# Designing an antibody Fv against a Bacillota eL8/eL30/eS12/Gadd45 domain protein

The target is a ribosomal protein eL8/eL30/eS12/Gadd45 domain-containing protein from Bacillota.

Target sequence (residues unprefixed): MSLDEIRNCNSKVIGTKQVKKAITKGLTKKVYIASDAEPHIINSLVETCKAHQTNYEMVEKMELLGSACGIDVGSATVALLYD

Starting Fv (H: for heavy, L: for light, each numbered sequentially): VH: EVQLVESGGGLVQPGGSLRLSCAASGFRFSFHAMNWVRQAPGKGLEWVGEIGNKFLGGTTHYAESVKGRFTISRDDSKNSLYLQMNSLKTEDTAVYYCARLAAVILEDGYLIPVMDPWGQGTTVTVSS VL: DIVMTQTPLSLSVTPGQPASISCKSSQSLVNSGGQSFLNWVLQKPGQSPQRLIYEASNRFSGVPDRFSGSGSGTDFTLKISRVEAEDVGVYYCMQVYKGYTFGQGTKLEIK

In silico complex, binder last:
């Protein structure tokens, strides 16, 4: 069900660096993080979300995030932005 | 390398039915929403409908002109997309294209939806 | 639904001369991040549609630099600086902001 939200959102950002930037700017309404991403990437994203009181959700695999975004590769994270 | 090939077009009478197929290759079919777009003779492109990828349960959306008459389905194990057309009308006469929904990733990480690739099309003629 | 309106619907151009196609949407196609959800596709005679421009102004790989897109909000323009014989076909703008809607198409011919 959470993956439907990713697909239906027009304003999405992928990439660890770009997602962190969006969180810091206060643009994100929700962040998804793949549990099979590198641990240091997961920890860095979770810490950034907590520091900015940003909602986040873990999903099992990078493949799920990539497919929900319509790209051929897995993604460690995706941010949904306010419309 | 990335390919979509439609088949199943033909001549059918009003009120009849026809099933179109679209065979996909060269990409991870299950990762992409798929679309049907049609083009009546001498006319512009008209979006027909969309089916989401398997991770989203294959949710479908349709243009109002075909809702209730057309059904989109997919079989990810066969890399195939289908269009079941029922209660066909003469205004359904068109070339039918399948198209993959993909995304371009901009330098700032934003995603822009694009339809790419398109198949070669299959012709449906609805005529008495 | 977002309505897409193209002008002109037909354009006849002497080779080497410029061409300009207007596309207007009934609603803004710009998201909160400033991205324009407007693409251009080309359908050459006897062929299926093919990608041309994404995000209002970015050429896909292999598209000649004589093609340029511009605009924001509700008003978009596709320009060809010097039309060549291979440019004949029908040009469609396409909104990808809320669902998918094509303009009526602009047929480009060589006179």
């Amino acid at each position: 069900m959470s993956l439907d939200e990713i697909r239906n959102c027009n304003s999405k950002v992928i990439g660890t660096k770009q997602v962190k930037k969006a969180i810091t700017k206060g643009l994100t309404k929700k962040v998804y993080i793949a549990s099979d991403a590198e641990p240091h990437i997961i920890n860095s994203l979770v810490e950034t979300c907590k520091a900015h009181q940003t909602n986040y959700e873990m999903v099992e695999k990078m493949e799920l995030l990539g497919s929900a975004c319509g790209i051929d590769v897995g993604s460690a994270t995706v941010a949904l932005l306010y419309d | 390398e990335v390919q979509l090939v439609e088949s199943g077009g033909g001549l059918v009478q009003p009120g009849g039915s026809l099933r179109l197929s679209c065979a996909a290759s060269g990409f991870r079919f299950s990762f992409h929403a798929m679309n049907w777009v049609r083009q009546a003779p001498g006319k512009g492109l008209e979006w027909v409908g969309e089916i989401g990828n398997k991770f989203l349960g294959g949710t479908t959306h349709y243009a109002e002109s075909v809702k209730g008459r057309f059904t989109i389905s997919r079989d990810d194990s066969k890399n195939s997309l289908y269009l079941q057309m029922n209660s066909l009308k003469t205004e359904d006469t068109a070339v039918y294209y399948c198209a993959r929904l993909a995304a371009v990733i901009l330098e700032d990480g934003y995603l822009i939806p694009v339809m790419d690739p398109w198949g070669q099309g299959t012709t449906v003629t609805v005529s008495s | 639904d977002i309505v897409m309106t193209q002008t002109p619907l037909s354009l006849s151009v002497t080779p080497g001369q410029p061409a300009s196609i207007s596309c207007k949407s009934s609603q803004s196609l710009v998201n909160s991040g400033g991205q324009s959800f407007l693409n251009w596709v080309l359908q050459k005679p006897g062929q299926s549609p093919q990608r041309l421009i994404y995000e209002a102004s970015n050429r896909f790989s292999g598209v000649p630099d004589r093609f340029s897109g511009s605009g924001s909000g509700t008003d978009f323009t596709l320009k060809i600086s010097r039309v060549e014989a291979e440019d004949v076909g029908v040009y469609y703008c396409m909104q990808v902001y809320k669902g998918y809607t094509f303009g009526q198409g602009t047929k480009l011919e060589i006179k």

Every structure and every verdict on binding here comes from computation, and none from experiment.

## H:F27Y

What does adding a hydroxyl to H:Phe27 in CDR-H1 do? The mutation is predicted to be neutral. The phenylalanine only grazes the target's Asp72, and the tyrosine finds no lasting partner. Nearby, H:Phe31 stops leaning on Asp72, at no evident cost. The starting design remains the current lead.

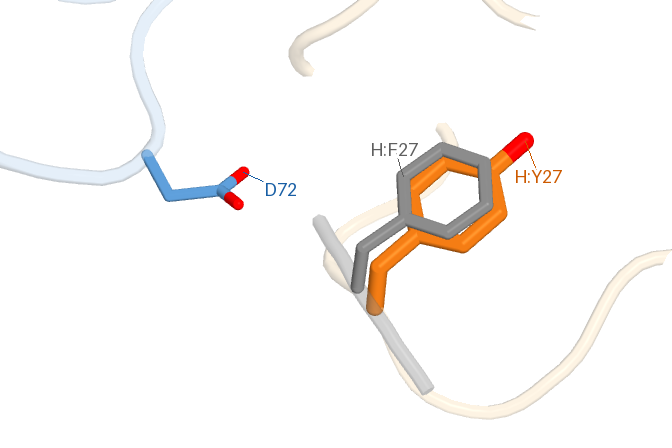
H:F27Y beside Asp72, with the old side chain in gray, the new one in orange and the target in blue. In every panel, a dashed line is a polar contact in that particular model; a bond that most other predictions lack is treated as absent in the text.

## L:K98E

What if we reverse the charge of L:Lys98 in CDR-L3? The design ranks far lower and is set aside. The lysine merely brushes Asn10, yet with glutamate there the Fv cannot be placed reliably on the target. So faint a contact does not explain so large a drop.

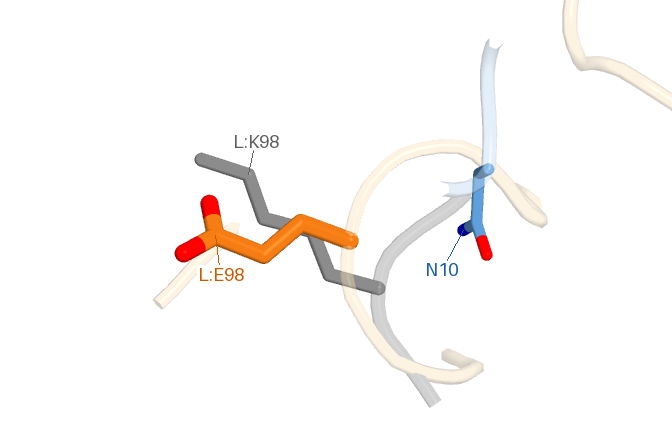
L:K98E next to the target's Asn10.

## H:R28N, H:F31L and H:L111E

How do H:R28N and H:F31L in CDR-H1 fare together with H:L111E in CDR-H3? They are predicted to be strongly deleterious, and none is kept. In the current lead, H:Arg28 forms a salt bridge with Glu63 and a hydrogen bond to the Asp72 backbone, while H:Phe31 lies against Glu63, Ser67 and Asp72. H:Leu111 pairs its backbone with Lys12 and nestles among Lys12, Ile14 and Cys69.

The variant has no trustworthy binding mode. Losing the salt bridge or pushing a carboxylate into a largely nonpolar spot could be responsible, but this design cannot apportion the blame.

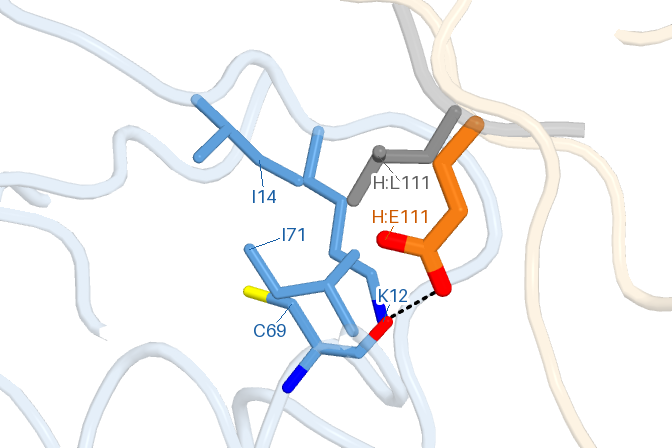
H:L111E among Lys12, Ile14, Cys69 and Ile71.

## H:F31L

And what about H:F31L alone? It ranks level with the current lead, which stays. Leucine keeps the contact with Ser67 but lacks the ring's reach to Glu63 and Asp72. Meanwhile H:His32 settles against Asp72, and H:Ala103 gains a backbone hydrogen bond with Gly70. The triple mutant's drop therefore probably involves H:R28N, H:L111E or both.

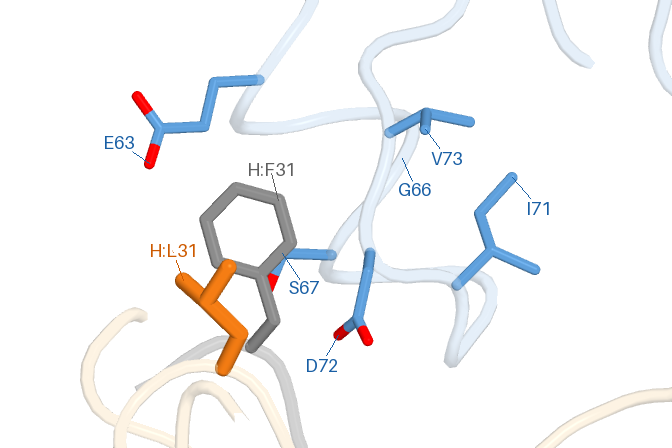
H:F31L facing Glu63, Ser67 and Asp72.

## H:I105D

What happens when aspartate replaces H:Ile105 in CDR-H3? The modelled interaction gets much weaker, so isoleucine stays. It rests on Ile14 and Ile71, whereas the aspartate variant yields no dependable complex. A likely reason is that these hydrocarbon side chains offer a carboxylate nothing in return for the water it must shed.

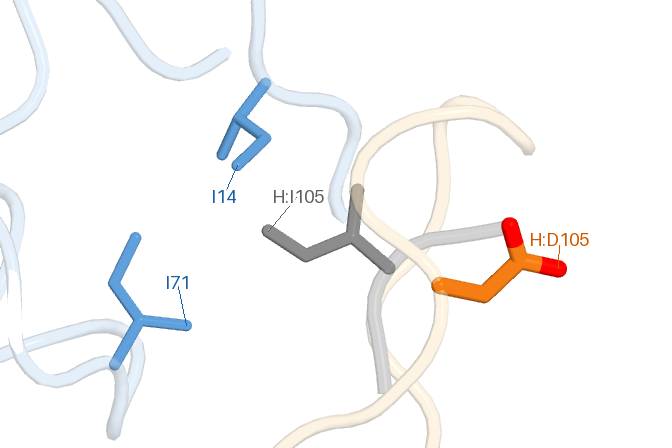
H:I105D laid onto the earlier design's pose, beside Ile14 and Ile71.

## H:G52L

Suppose H:Gly52 in CDR-H2 becomes leucine: where does the design rank? It ranks higher and becomes the current lead. Glycine has no stable contact, while leucine reaches Arg7 on the target's N-terminal helix, plausibly filling empty space along the arginine's aliphatic stem.

Other contacts shift too. H:Ala103 gains a backbone hydrogen bond with Gly70, L:Asn31 switches from Ser11 to Asn10, and H:Leu111 loses its backbone bond with Lys12.

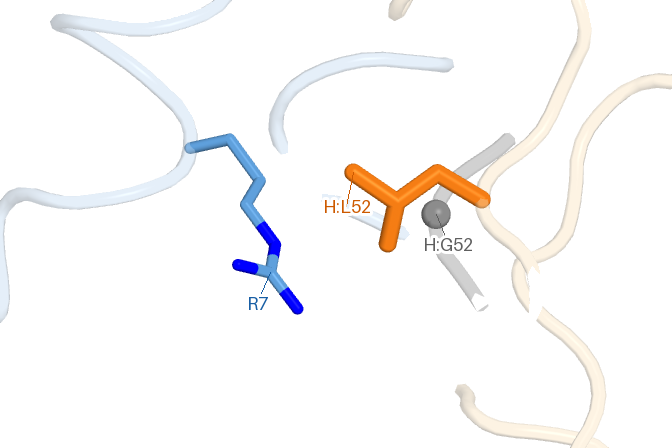
H:G52L alongside the target's Arg7.

## H:H32Q

How does glutamine compare with H:His32 in CDR-H1? It is neither superior nor inferior by the score, and histidine is retained. The histidine hydrogen-bonds to Asp72, while glutamine only skims Gly70, Ile71 and Asp72. H:Phe31 also slips off Asp72. In this setting, the histidine's bond appears dispensable.

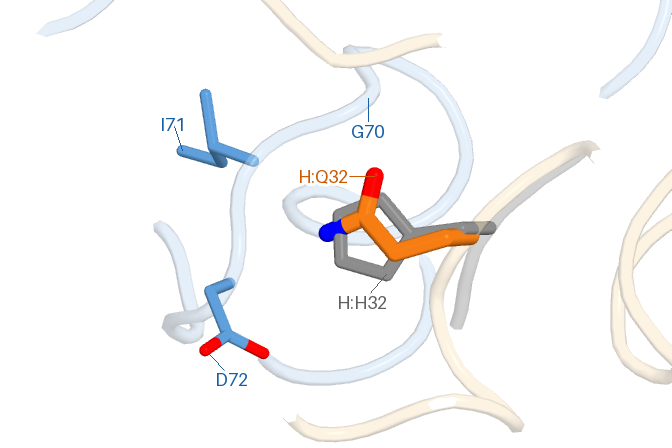
H:H32Q at the loop of Gly70, Ile71 and Asp72.

## H:H32K, H:L56Y and L:F37H

What comes of combining H:H32K, H:L56Y in CDR-H2 and L:F37H in CDR-L1? The design is inferior by the score and is dropped. H:Lys32 turns the hydrogen bond with Asp72 into a salt bridge and also bonds to the Gly70 backbone. H:Tyr56 keeps leucine's contacts with Leu3 and Arg7, adds Ala68, and hydrogen-bonds to the backbones of Arg7 and Ala68. L:His37 trades phenylalanine's packing against Asn10 for a bond to its backbone.

Added polar contacts may not repay the cost of desolvation, and packing is also lost between H:Phe31 and Asp72 and between L:Asn31 and Asn10. No single mutation can be blamed.

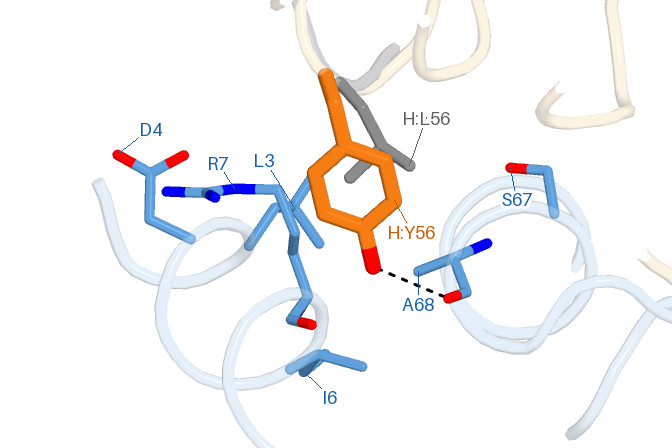
H:L56Y with Leu3, Arg7 and Ala68 around it.

## L:Y97Q

What does glutamine do in place of L:Tyr97 in CDR-L3? The modelled interaction gets weaker, and tyrosine stays. The backbone hydrogen bond to Asn10 survives, but the ring's packing against that residue disappears. Across the interface, the backbone bonds from H:Ala103 to Gly70 and H:Glu107 to Gln18 go, although H:Leu111 regains its bond with Lys12. The flat ring may help seat the whole Fv in a way flexible glutamine cannot.

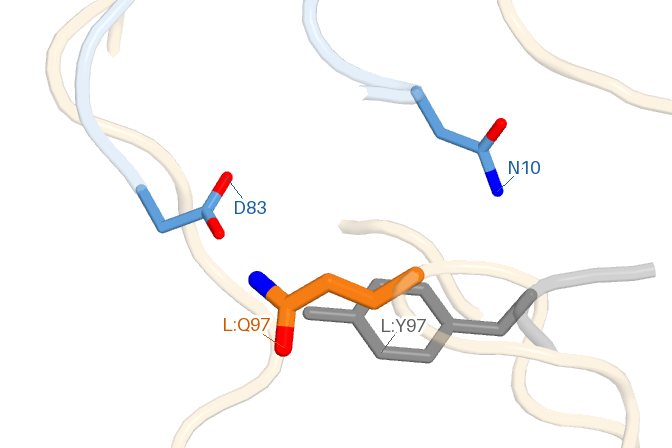
L:Y97Q near Asn10 and Asp83.

## H:L56S, H:D108G and H:Y110W

Where do H:L56S and the CDR-H3 pair H:D108G and H:Y110W take us? The design ranks far below the current lead and is discarded. Beforehand, H:Leu56 covers Leu3 and Arg7, H:Asp108 lightly touches Val13 and Gln18, and H:Tyr110 sits on Val13 and Leu81. Afterwards, no convincing arrangement emerges. Serine removes nonpolar surface, glycine may loosen the loop and tryptophan may be too bulky, but their effects cannot be separated.

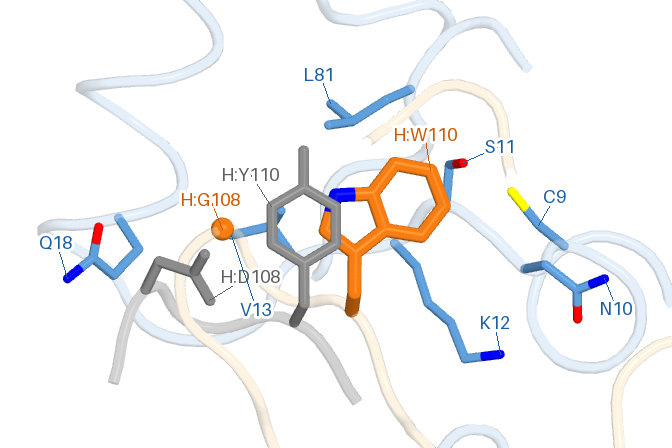
H:Y110W and H:D108G laid onto the earlier design's pose, near Val13, Gln18 and Leu81.

## H:G109V

What follows if H:Gly109 in CDR-H3 becomes valine? The mutation is predicted to be severely deleterious, so glycine remains. It makes a main-chain hydrogen bond with Ile14 on a target strand, and with valine the docking becomes uncertain. Such a close approach probably leaves no room for a branched side chain, or needs backbone angles that valine disfavors.

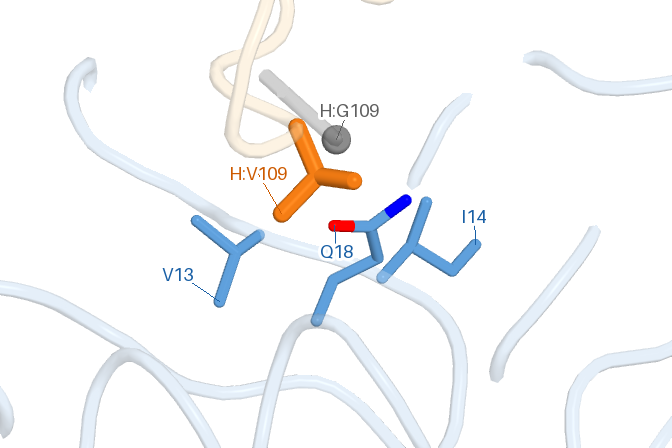
H:G109V beside Val13, Ile14 and Gln18.

## H:F55V

And valine in place of H:Phe55 in CDR-H2? This mutation is predicted to be beneficial and joins the current lead. Phenylalanine touches Leu64 and Ser67, while valine holds both and adds Leu3 and Ala68. H:His32 also closes in on Gly70 and Ile71, hydrogen-bonding to the Gly70 backbone. The compact side chain seems to fit better between the target's helices, letting CDR-H1 approach.

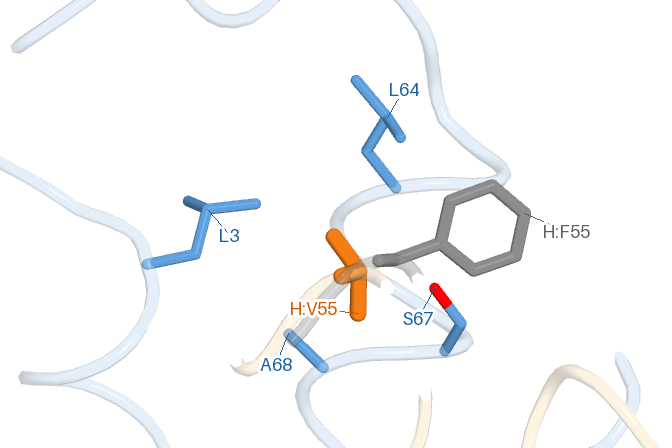
H:F55V among Leu3, Leu64, Ser67 and Ala68.

## H:Y110F, L:G33H and L:V96S

What is the joint effect of H:Y110F, L:G33H in CDR-L1 and L:V96S in CDR-L3? The modelled interaction gets stronger, and all three are carried forward. H:Phe110 keeps tyrosine's contacts with Val13 and Leu81 and adds Ser11. Where L:Gly33 hardly reaches Ser11, histidine lies against Leu81 and hydrogen-bonds to the Tyr82 backbone, while L:Ser32 gives up its bonds to Tyr82 and Ser11. L:Ser96 just brushes Asn10, where valine has no steady contact.

Fuller coverage around Leu81 is a plausible explanation, though no mutation earns the credit individually.

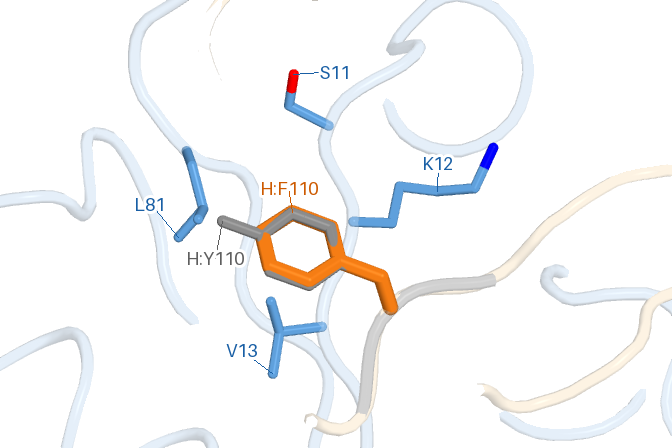
H:Y110F against Ser11, Val13 and Leu81.

## H:F31H

How does a polar ring, histidine, fare in place of H:Phe31? The design ranks about the same, leaving the current lead unchanged. Histidine still meets Glu63 and Ser67, and exchanges packing against Asp72 for hydrogen bonds to Glu63 and the Ile71 backbone. H:Asn53 gains a bond to Ser67, but H:Ile105 loses touch with Ile71. The gains and losses may simply cancel.

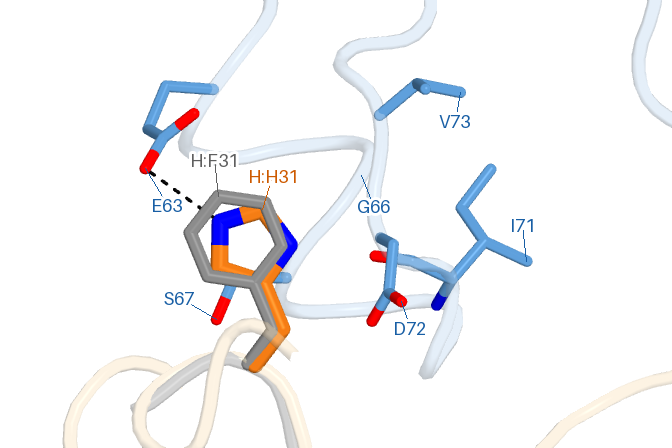
H:F31H near Glu63, Ser67, Ile71 and Asp72.

## H:A103N

What changes when H:Ala103 in CDR-H3 becomes asparagine? The modelled interaction is about as strong as before, so alanine is kept. Both residues pair their backbone with Gly70, and asparagine adds a hydrogen bond to the Cys69 backbone. H:Phe31 picks up Gly66 and H:Asn53 bonds to Ser67, while H:Arg28 releases the Asp72 backbone. The new bonds perhaps do little more than replace bonds to water.

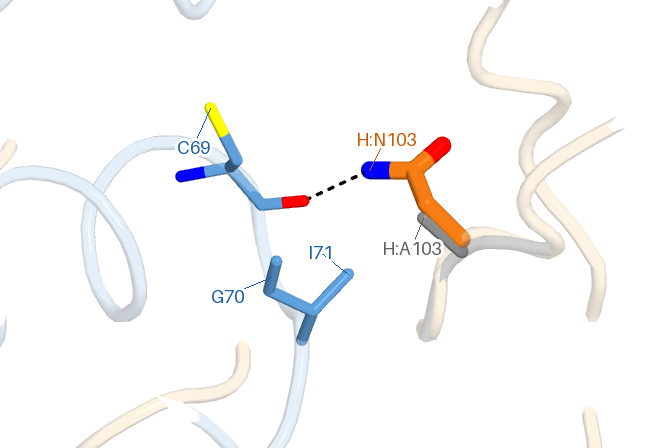
H:A103N next to Cys69, Gly70 and Ile71.

## H:V55F

With other positions now changed, what does returning H:Val55 to phenylalanine do? The design ranks lower, and valine stays. The ring contacts Leu64 and Ser67 but gives up Leu3 and Ala68. H:His32 also loses its hold on Gly70, and H:Leu56 parts from Ala68. This largely mirrors H:F55V, supporting the idea that a compact residue here helps its neighbors settle.

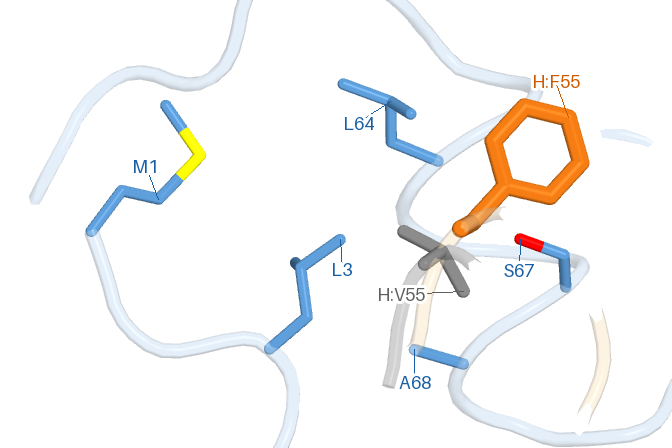
H:V55F with Leu3, Leu64, Ser67 and Ala68 nearby.

## H:E50D

What if H:Glu50 in CDR-H2 is shortened to aspartate? The change is predicted to be neutral and is not adopted. Glutamate forms a salt bridge with Arg7, whereas aspartate makes no persistent contact. The bridge apparently contributes little overall, perhaps because its attraction only just offsets the cost of desolvating both charges.

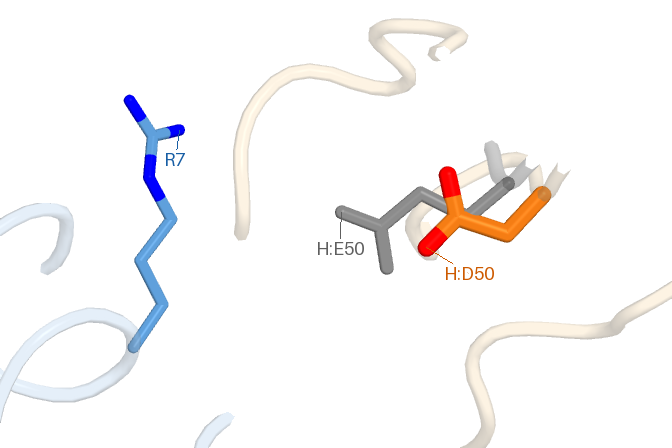
H:E50D opposite the target's Arg7.

## H:F31Y

How does tyrosine compare with H:Phe31? The two are roughly equal by the score, and phenylalanine remains. Tyrosine preserves the contacts with Glu63, Ser67 and Asp72 and extends to Val73, but the salt bridge from H:Arg28 to Glu63 is lost. Like leucine and histidine, it rearranges local contacts with little effect on the ranking.

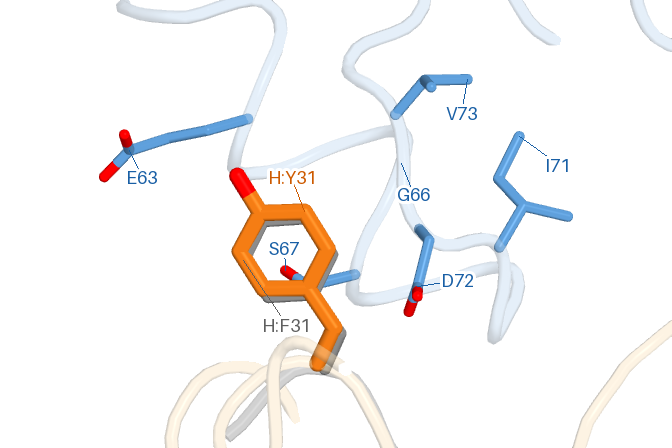
H:F31Y facing Glu63, Ser67, Asp72 and Val73.

## The best design

The overall best carries H:G52L, H:F55V, H:Y110F, L:G33H and L:V96S. It ranks far higher than the starting design, and its interface is predicted with confidence.

Its sequence: VH: EVQLVESGGGLVQPGGSLRLSCAASGFRFSFHAMNWVRQAPGKGLEWVGEILNKVLGGTTHYAESVKGRFTISRDDSKNSLYLQMNSLKTEDTAVYYCARLAAVILEDGFLIPVMDPWGQGTTVTVSS VL: DIVMTQTPLSLSVTPGQPASISCKSSQSLVNSHGQSFLNWVLQKPGQSPQRLIYEASNRFSGVPDRFSGSGSGTDFTLKISRVEAEDVGVYYCMQSYKGYTFGQGTKLEIK

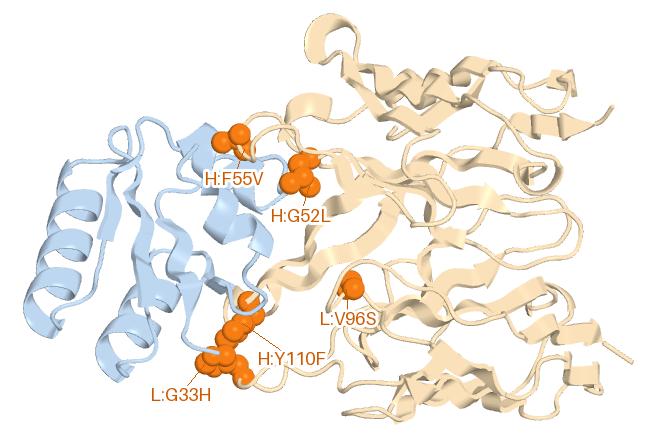
The whole final complex, with the target in pale blue, the binder in pale orange and side chains that differ from the start as orange spheres.

## What this target wants from a binder

The predictions favor a CDR-H3 that lies backbone to backbone along the Lys12 to Ile14 strand, through H:Gly109 and H:Leu111. Nonpolar side chains accompany it: H:Ile105 on Ile14 and Ile71, H:Leu111 by Ile14 and Cys69, and H:Phe110 on Val13 and Leu81. Single mutations support the choices of H:Ile105 and H:Gly109, while the other two change only in combinations.

Against the helices, the predictions favor aliphatic CDR-H2 residues of fitting size: H:Leu52 reaching Arg7, and compact H:Val55 between Leu3, Leu64 and Ala68, with H:Leu56 alongside. On the light chain, they favor the ring of L:Tyr97 over Asn10 and, as part of a combined change, L:His33 by Leu81 and Tyr82.

H:Arg28 and H:Arg100 complement the acidic Glu63 and Asp72, though neither is varied alone. H:Phe31 tolerates leucine, histidine or tyrosine, H:His32 accepts glutamine, and H:Glu50 accepts aspartate.

The predictions argue against a negative charge in place of H:Ile105 or L:Lys98, a branched residue at H:Gly109, a large ring at H:Val55, and removing the ring of L:Tyr97. Extra hydrogen bonds alone do not reliably raise the ranking, whereas every predicted improvement comes with added packing.